# Designing a minibinder against an extensin-like domain

The target is an extensin-like C-terminal domain-containing protein from Sphingomonadales.

Target sequence: MPWTPLALAAPIGPFTTRKIDALADDTPFCHALLEEAAISYSPLPPVTAGPQCGYDNGVTLTRDQPQAIAYSPAAKTSCPMAVSLVLWENQIVKAAAARHLGSTVASISTYGSYSCRRIGGGQTGNYSEHATANAIDIAAFRLADGRTVSVAGHWNADDERSRFLREVRDGACTLFATTLSPDYNEAHADHLHFDQASRGGSQFCQ

Starting binder: MKKDPKYSLENFLKYRWLFHLWLEEKYPDFFEEHSSEFLNSDYVDDSFFTDDNPGFQLFKKFKKEEGL

The two are predicted to dock like this:
Amino acid sequence: MPWTPLALAAPIGPFTTRKIDALADDTPFCHALLEEAAISYSPLPPVTAGPQCGYDNGVTLTRDQPQAIAYSPAAKTSCPMAVSLVLWENQIVKAAAARHLGSTVASISTYGSYSCRRIGGGQTGNYSEHATANAIDIAAFRLADGRTVSVAGHWNADDERSRFLREVRDGACTLFATTLSPDYNEAHADHLHFDQASRGGSQFCQ
Amino acid sequence: MKKDPKYSLENFLKYRWLFHLWLEEKYPDFFEEHSSEFLNSDYVDDSFFTDDNPGFQLFKKFKKEEGL
């Protein structure tokens, strides 16, 4: 129901992205969601790097529980991004790994979150959601059994690794405002891009 | 030769995953503290491919050490 509060234990639904979008304006409630779910996290100091770059709602997920998925490097994102990542890990990634790979995910490798850059680079155009730590680029999954499933190497492998990668991409579309993959363009050939661009919960997925 | 094909966006994306692994192993503190500043890649632009960029200096070192 669109008027009920977000709960991290609740199944992902058609209004989940709208509820996450609202967290951008309510950092205390975003922290409370992580705390209610017993997620270990630390608030980050604010970053100010001009009018288009920085964040004041950053968190890092400290991942000190035995079954937590670690990030490499540590995930330092906006709090709404962190909430979406927790949902994605717990309700999408873990099930997809069991279904397709027969192992658990020990860690997720990223190319990072915060970067003060414009879309397409250079000195013109709109700033990226990375400029406010409101995006993350997922590169690979390291499994407990010692295998690595990378976007660069396995997106087109036409086996269980590619099926896993596509399932976690498709599931991200239910949680993030923007989900981009190698299907979108060559710049995304080696990663999945997730962001929480403020569009009232509308999703774009490719 | 205005661009070295060894240091183009296409070449960087081809080797970025291996570069990530190399950084994590060889320079773990730099990787943890700084990798987002230059591995984050929706838009790699010409500012990365400059000699005063520490990430690019490490990318060149990576390619030399790995014979790439």

All structures and binding changes here are computed predictions, unconfirmed by measurement.

## The binder's helices and the target's strands

Step 1. Good or bad for predicted binding: histidine 20 to isoleucine with glutamate 37 to histidine?

Result: Very bad, with no reliable pose. The binder's His20 hydrogen-bonds to the backbone of target Ser72 and Thr110, which isoleucine's side chain cannot do. Glu37 has no steady contact, so position 20 is the likelier cause.

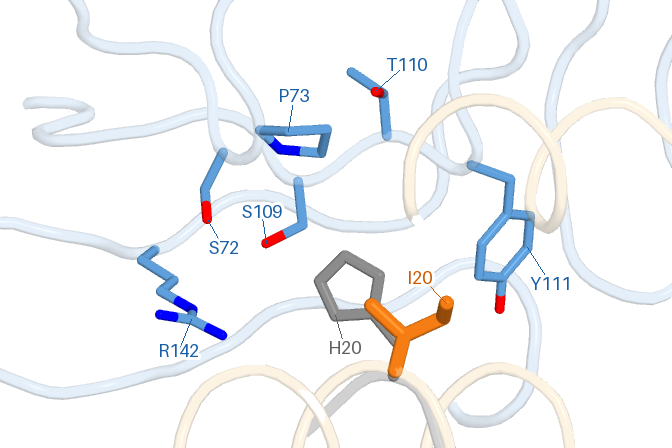
Histidine 20 to isoleucine, overlaid on the earlier pose near target Ser72 and Thr110, with the old side chain gray, the new orange and the target blue. Only one of the repeated predictions is pictured each time, with dashes for its possible hydrogen bonds; the text counts only contacts that most of the models share.

Step 2. If arginine 16 to tyrosine went into the binder, would the modelled complex be more or less stable?

Result: Much less stable, and the pose becomes uncertain. Arg16 rests on target Tyr111 and forms a salt bridge with Asp190. Tyrosine might pack there, but lacks the positive charge.

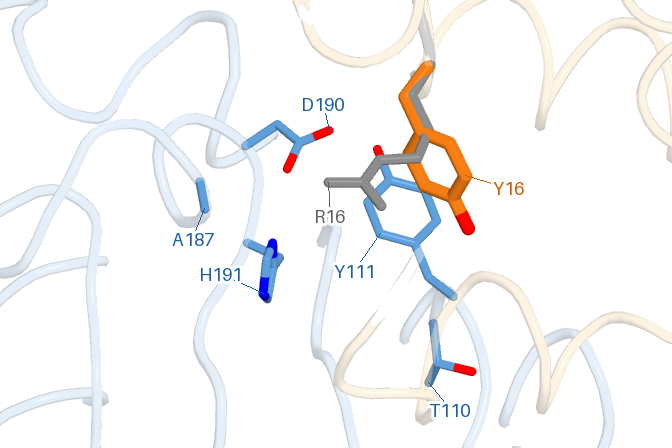
Arginine 16 to tyrosine, overlaid on the earlier pose near target Tyr111 and Asp190.

Step 3. Does the tryptophan 17 to histidine variant show enhanced predicted affinity over the running best?

Result: No, greatly diminished. Trp17 covers the target's strand residues Ser109, Ala139, Ala140 and Ser150, while histidine only grazes the surface. These small residues probably leave room that needs a large ring.

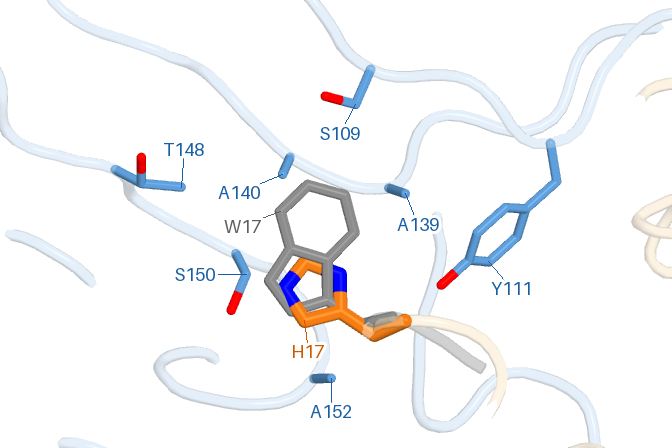
Tryptophan 17 to histidine, with target Ser109, Ala139, Ala140 and Ser150.

Step 4. Which direction does predicted affinity move with histidine 20 to arginine plus valine 44 to leucine?

Result: Upward, and both mutations carry forward. Arg20 keeps histidine's contacts and adds a hydrogen bond to target Ser72, despite lying near the positive Arg142. Leu44 only brushes target Arg117. The added bond may help, but neither mutation is tested alone.

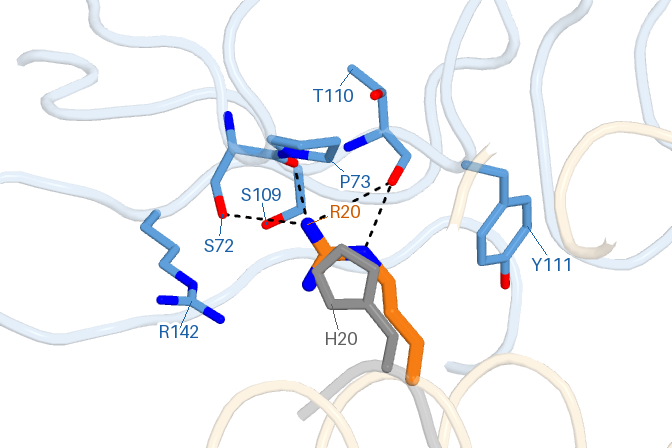
Histidine 20 to arginine, with target Ser72, Thr110 and Arg142.

## The binder's loop and flanking helices

Step 5. Could you tell me whether serine 41 to methionine with aspartate 52 to glycine improves predicted affinity?

Result: Yes, it improves, and both join the running best. Met41, like the serine, barely reaches target Arg117, and position 52 makes no steady contact in either form. The contacts leave this gain unexplained.

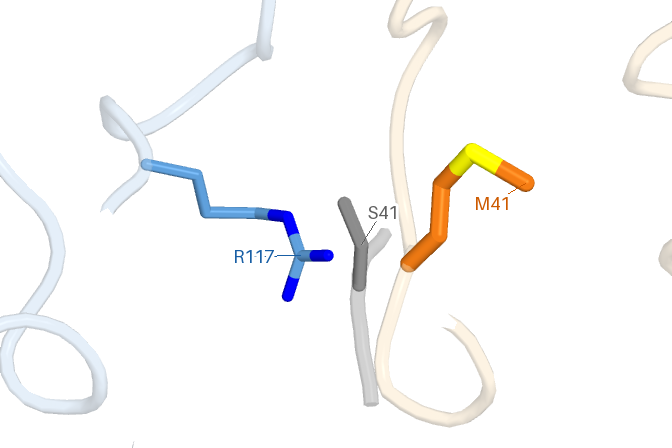
Serine 41 to methionine, with target Arg117.

Step 6. Good or bad for computed binding: arginine 16 to phenylalanine with asparagine 40 to histidine?

Result: Very bad, leaving no trustworthy pose. Phenylalanine cannot pair with target Asp190. In the binder's loop, Asn40 packs against target Tyr111 and His130 and hydrogen-bonds to Ser115 and Arg117, a niche that histidine may fit poorly. Either mutation could be responsible.

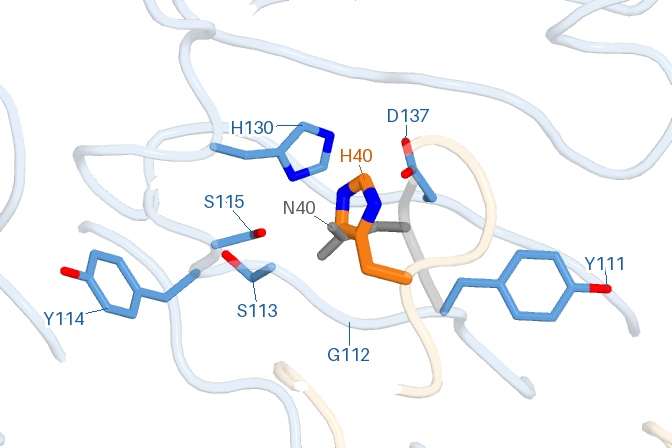
Asparagine 40 to histidine, with target Tyr111, Ser115 and His130.

Step 7. With serine 35 to phenylalanine and asparagine 40 to alanine, would the predicted complex be more or less stable?

Result: Far less stable, with an uncertain pose. Alanine removes the amide that Asn40 offers to target Ser115. Ser35 only skims target Pro73 and Tyr111, where a bulky ring might cause crowding.

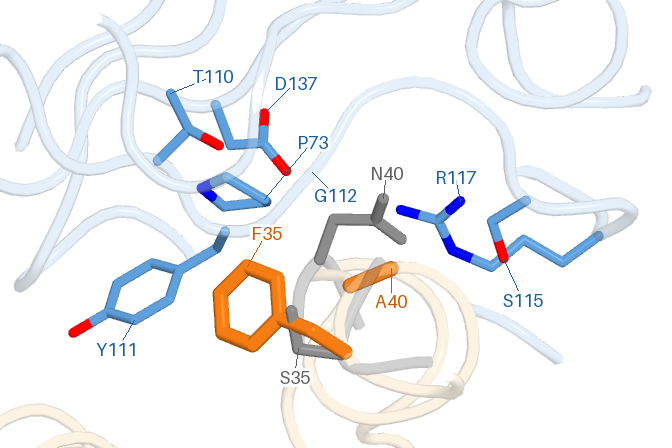
Asparagine 40 to alanine and serine 35 to phenylalanine, with target Pro73, Tyr111 and Ser115.

Step 8. Is affinity expected to exceed the running best's with arginine 16 to leucine and phenylalanine 31 to leucine?

Result: No, it is sharply diminished, and no dependable pose emerges. Position 16 again loses the charge that suits target Asp190. Leucine also replaces the flat ring that Phe31 lays against target Ser72 and Pro73, so both may contribute.

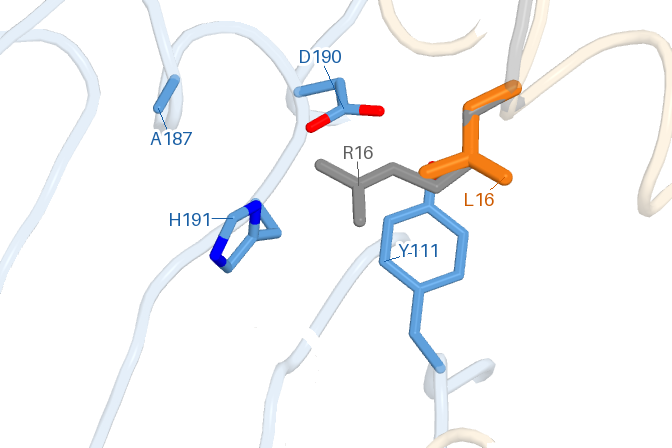
Arginine 16 to leucine, overlaid on the earlier pose near target Tyr111 and Asp190.

## Around the target's Ser72 and Gly120

Step 9. Which way does modelled affinity move with tryptophan 22 to tyrosine and glutamate 24 to glutamine?

Result: It stays about level, and the running best is unchanged. Position 22 has no steady target contact. Gln24 keeps the hydrogen bond to target Ser72 but loses the salt bridge to Arg142. The binder's Arg20 also ceases to sit close to that arginine, which may offset the loss.

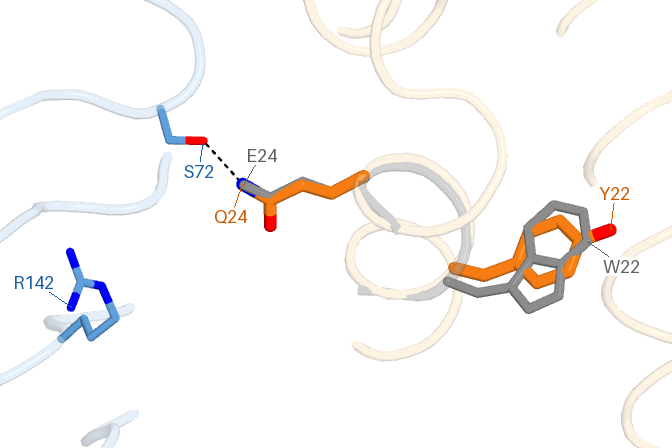
Glutamate 24 to glutamine and tryptophan 22 to tyrosine, with target Ser72 and Arg142.

Step 10. Could you say whether tyrosine 43 to glutamate improves computed affinity?

Result: No, it drops. Tyr43 lies on Gly120 in a target loop, whereas glutamate packs on Ile119, and the binder's Asn40 loses its hydrogen bond to target Ser115. A flat ring probably suits the exposed glycine backbone better than a charged chain.

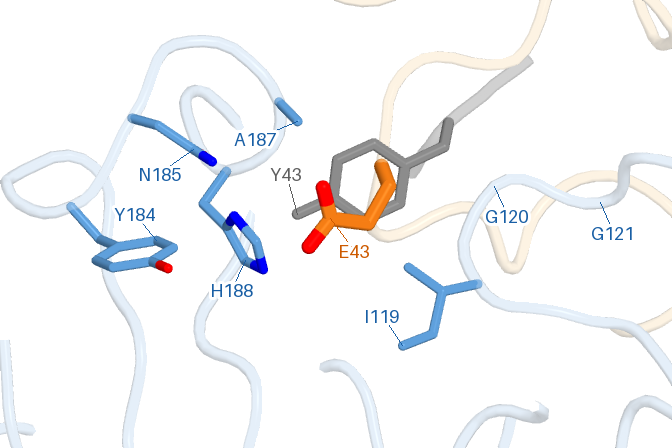
Tyrosine 43 to glutamate, with target Ile119 and Gly120.

Step 11. Good or bad for predicted binding: arginine 20 to alanine with phenylalanine 31 to tryptophan?

Result: Very bad. Ala20 loses the hydrogen bonds to target Ser72 and Thr110 and scarcely reaches Tyr111. Trp31 retains the packing on Ser72 and Pro73 and adds a hydrogen bond to Ser72, so the shortened side chain at position 20 is the stronger suspect.

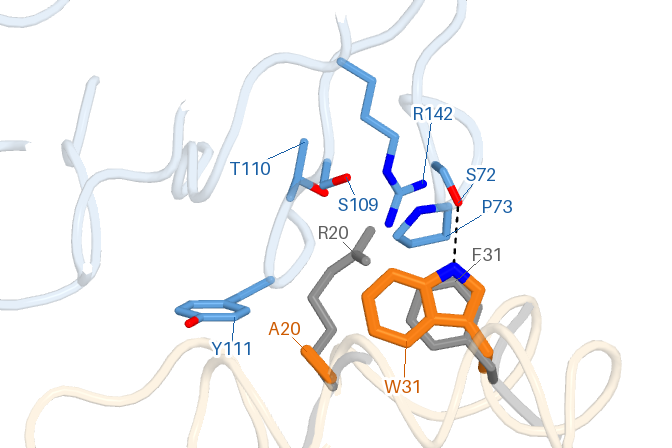
Arginine 20 to alanine and phenylalanine 31 to tryptophan, with target Ser72, Pro73 and Thr110.

## Along the target's Tyr111 and nearby loops

Step 12. If phenylalanine 38 to aspartate and aspartate 42 to phenylalanine went in, would the modelled complex be more or less stable?

Result: Much less stable, without a reliable pose. Phe38 hardly touches target Arg117, and replacing Asp42 removes a like charge near target Asp137, so the contacts explain little. The swap may disturb the shape of the binder's loop.

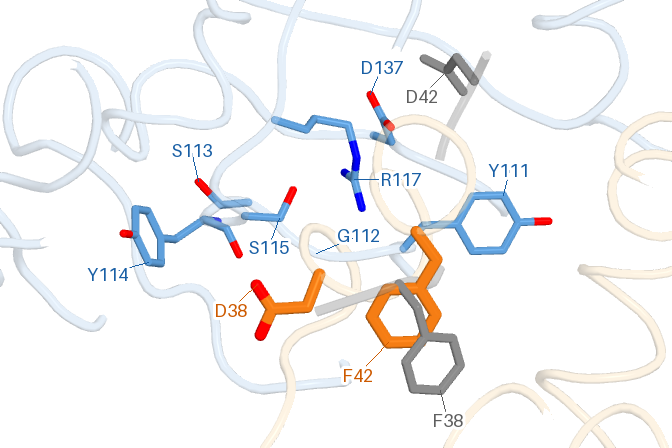
Aspartate 42 to phenylalanine and phenylalanine 38 to aspartate, overlaid on the earlier pose near target Arg117 and Asp137.

Step 13. Does phenylalanine 31 to leucine with leucine 39 to glutamate enhance predicted affinity over the running best?

Result: No, it is greatly diminished, and the pose is doubtful. Leu39 packs on target Tyr111, where burying a charge is probably costly. The ring against target Pro73 disappears too, so the effects cannot be separated.

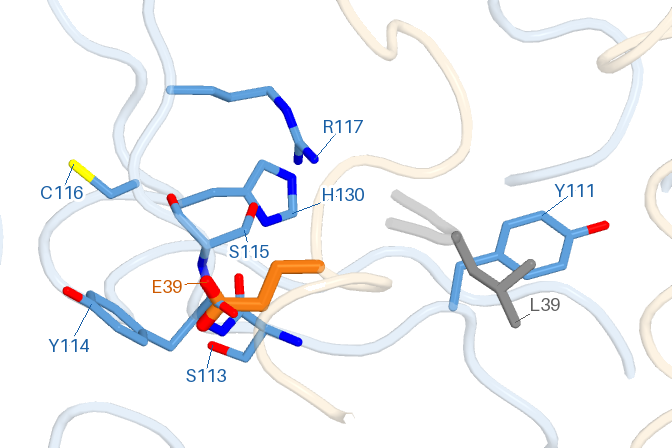
Leucine 39 to glutamate, overlaid on the earlier pose near target Tyr111.

Step 14. Where does computed affinity go with arginine 20 to phenylalanine and serine 36 to asparagine?

Result: Steeply downward, with no convincing pose. Like isoleucine and alanine, phenylalanine cannot donate side-chain hydrogen bonds to the backbone of target Ser72 and Thr110. Ser36 lightly touches the target from Tyr111 to Ser115, where asparagine may also be too large.

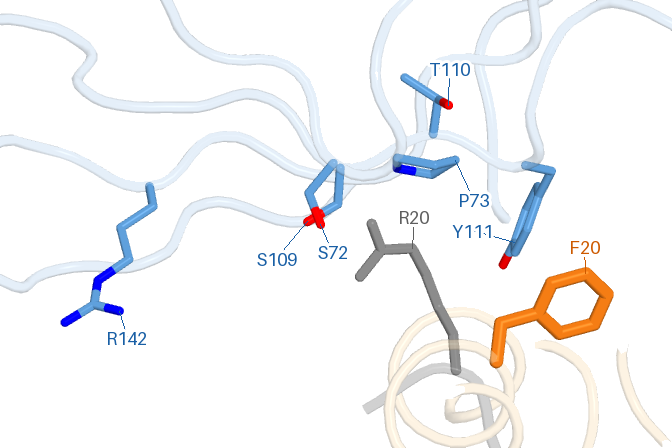
Arginine 20 to phenylalanine, with target Ser72, Thr110 and Tyr111.

Step 15. Could you tell me whether leucine 13 to glutamate with phenylalanine 31 to tyrosine improves predicted affinity?

Result: No, it drops sharply, and the pose is unresolved. Leu13 packs on target Ala187, a nonpolar contact that glutamate probably suits poorly. Tyrosine keeps the ring at position 31, though its hydroxyl may not fit beside target Ser72 and Pro73.

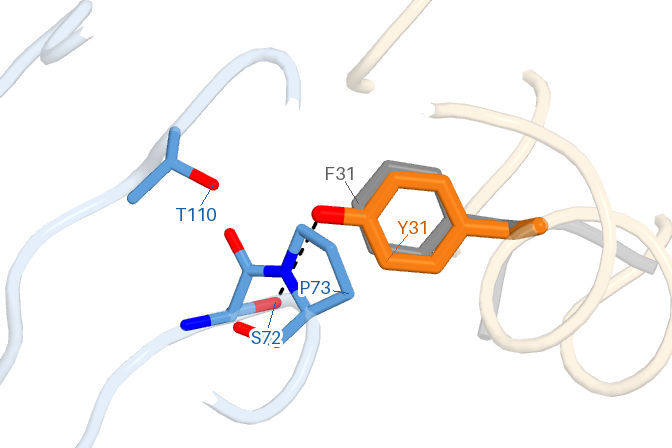
Phenylalanine 31 to tyrosine, with target Ser72 and Pro73.

Step 16. Good or bad for modelled binding: asparagine 40 to aspartate with leucine 44 to methionine?

Result: Very bad. Asp40 still bonds to target Ser115, but loses Tyr111, His130 and Arg117 and puts a negative charge near Asp137. Met44 loses the backbone hydrogen bond that Leu44 by now makes with target Gly122. Repulsion is a plausible cause, though not isolated.

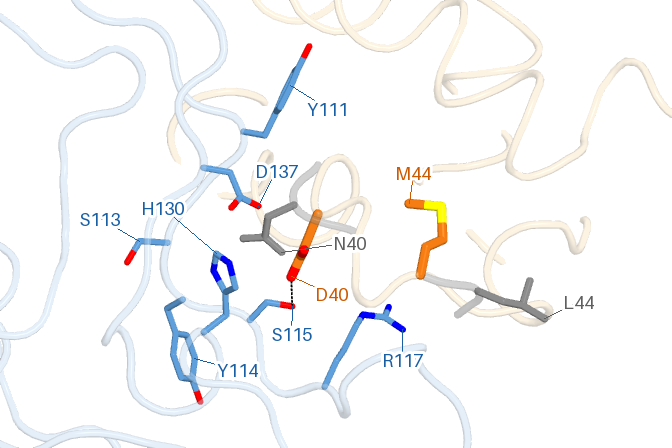
Asparagine 40 to aspartate and leucine 44 to methionine, with target Ser115, Arg117 and Asp137.

Step 17. With aspartate 46 to glutamate, would the predicted complex be more or less stable?

Result: More stable, and the mutation is kept. Neither residue steadily contacts the target, but the binder's Asp42 now packs on target Ala187 and Tyr43 hydrogen-bonds to target Asn185. The longer side chain may act indirectly by resettling the loop.

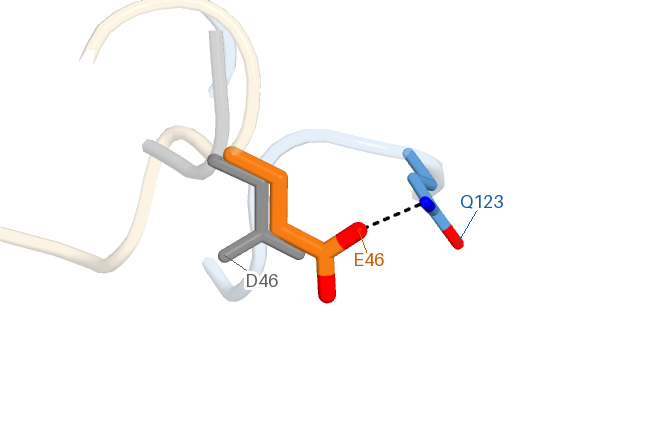
Aspartate 46 to glutamate, with target Gln123.

## What the target wants

The best design comes from step 17 and carries Arg20, Met41, Leu44, Gly52 and Glu46. It has a confidently modelled interface and is predicted to bind far better than the start.

Final binder: MKKDPKYSLENFLKYRWLFRLWLEEKYPDFFEEHSSEFLNMDYLDESFFTDGNPGFQLFKKFKKEEGL

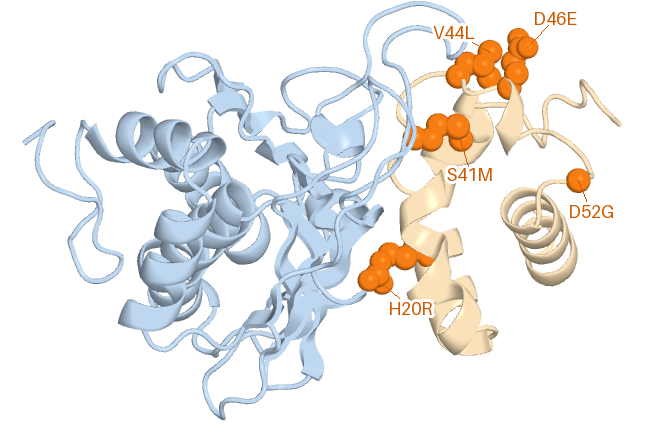
The final complex, with the target pale blue, the binder pale orange and the changed side chains as orange spheres.

On the binder's first helix, the predictions favor arginine at 16 for target Asp190, tryptophan at 17 over the small strand residues, and a hydrogen-bond donor such as arginine at 20 for Ser72 and Thr110. The charge on the binder's Glu24 appears dispensable.

In the binder's loop, they favor a neutral amide at 40, tyrosine at 43 against target Gly120, and glutamate at 46. They also support keeping the binder's Leu13, Phe31 and Leu39 for nonpolar packing, although these, like Asn40, change only in paired mutations.

The predictions argue against uncharged residues at binder position 16, a smaller ring at 17, nonpolar residues at 20, and new negative charges at 13, 39, 40 or 43.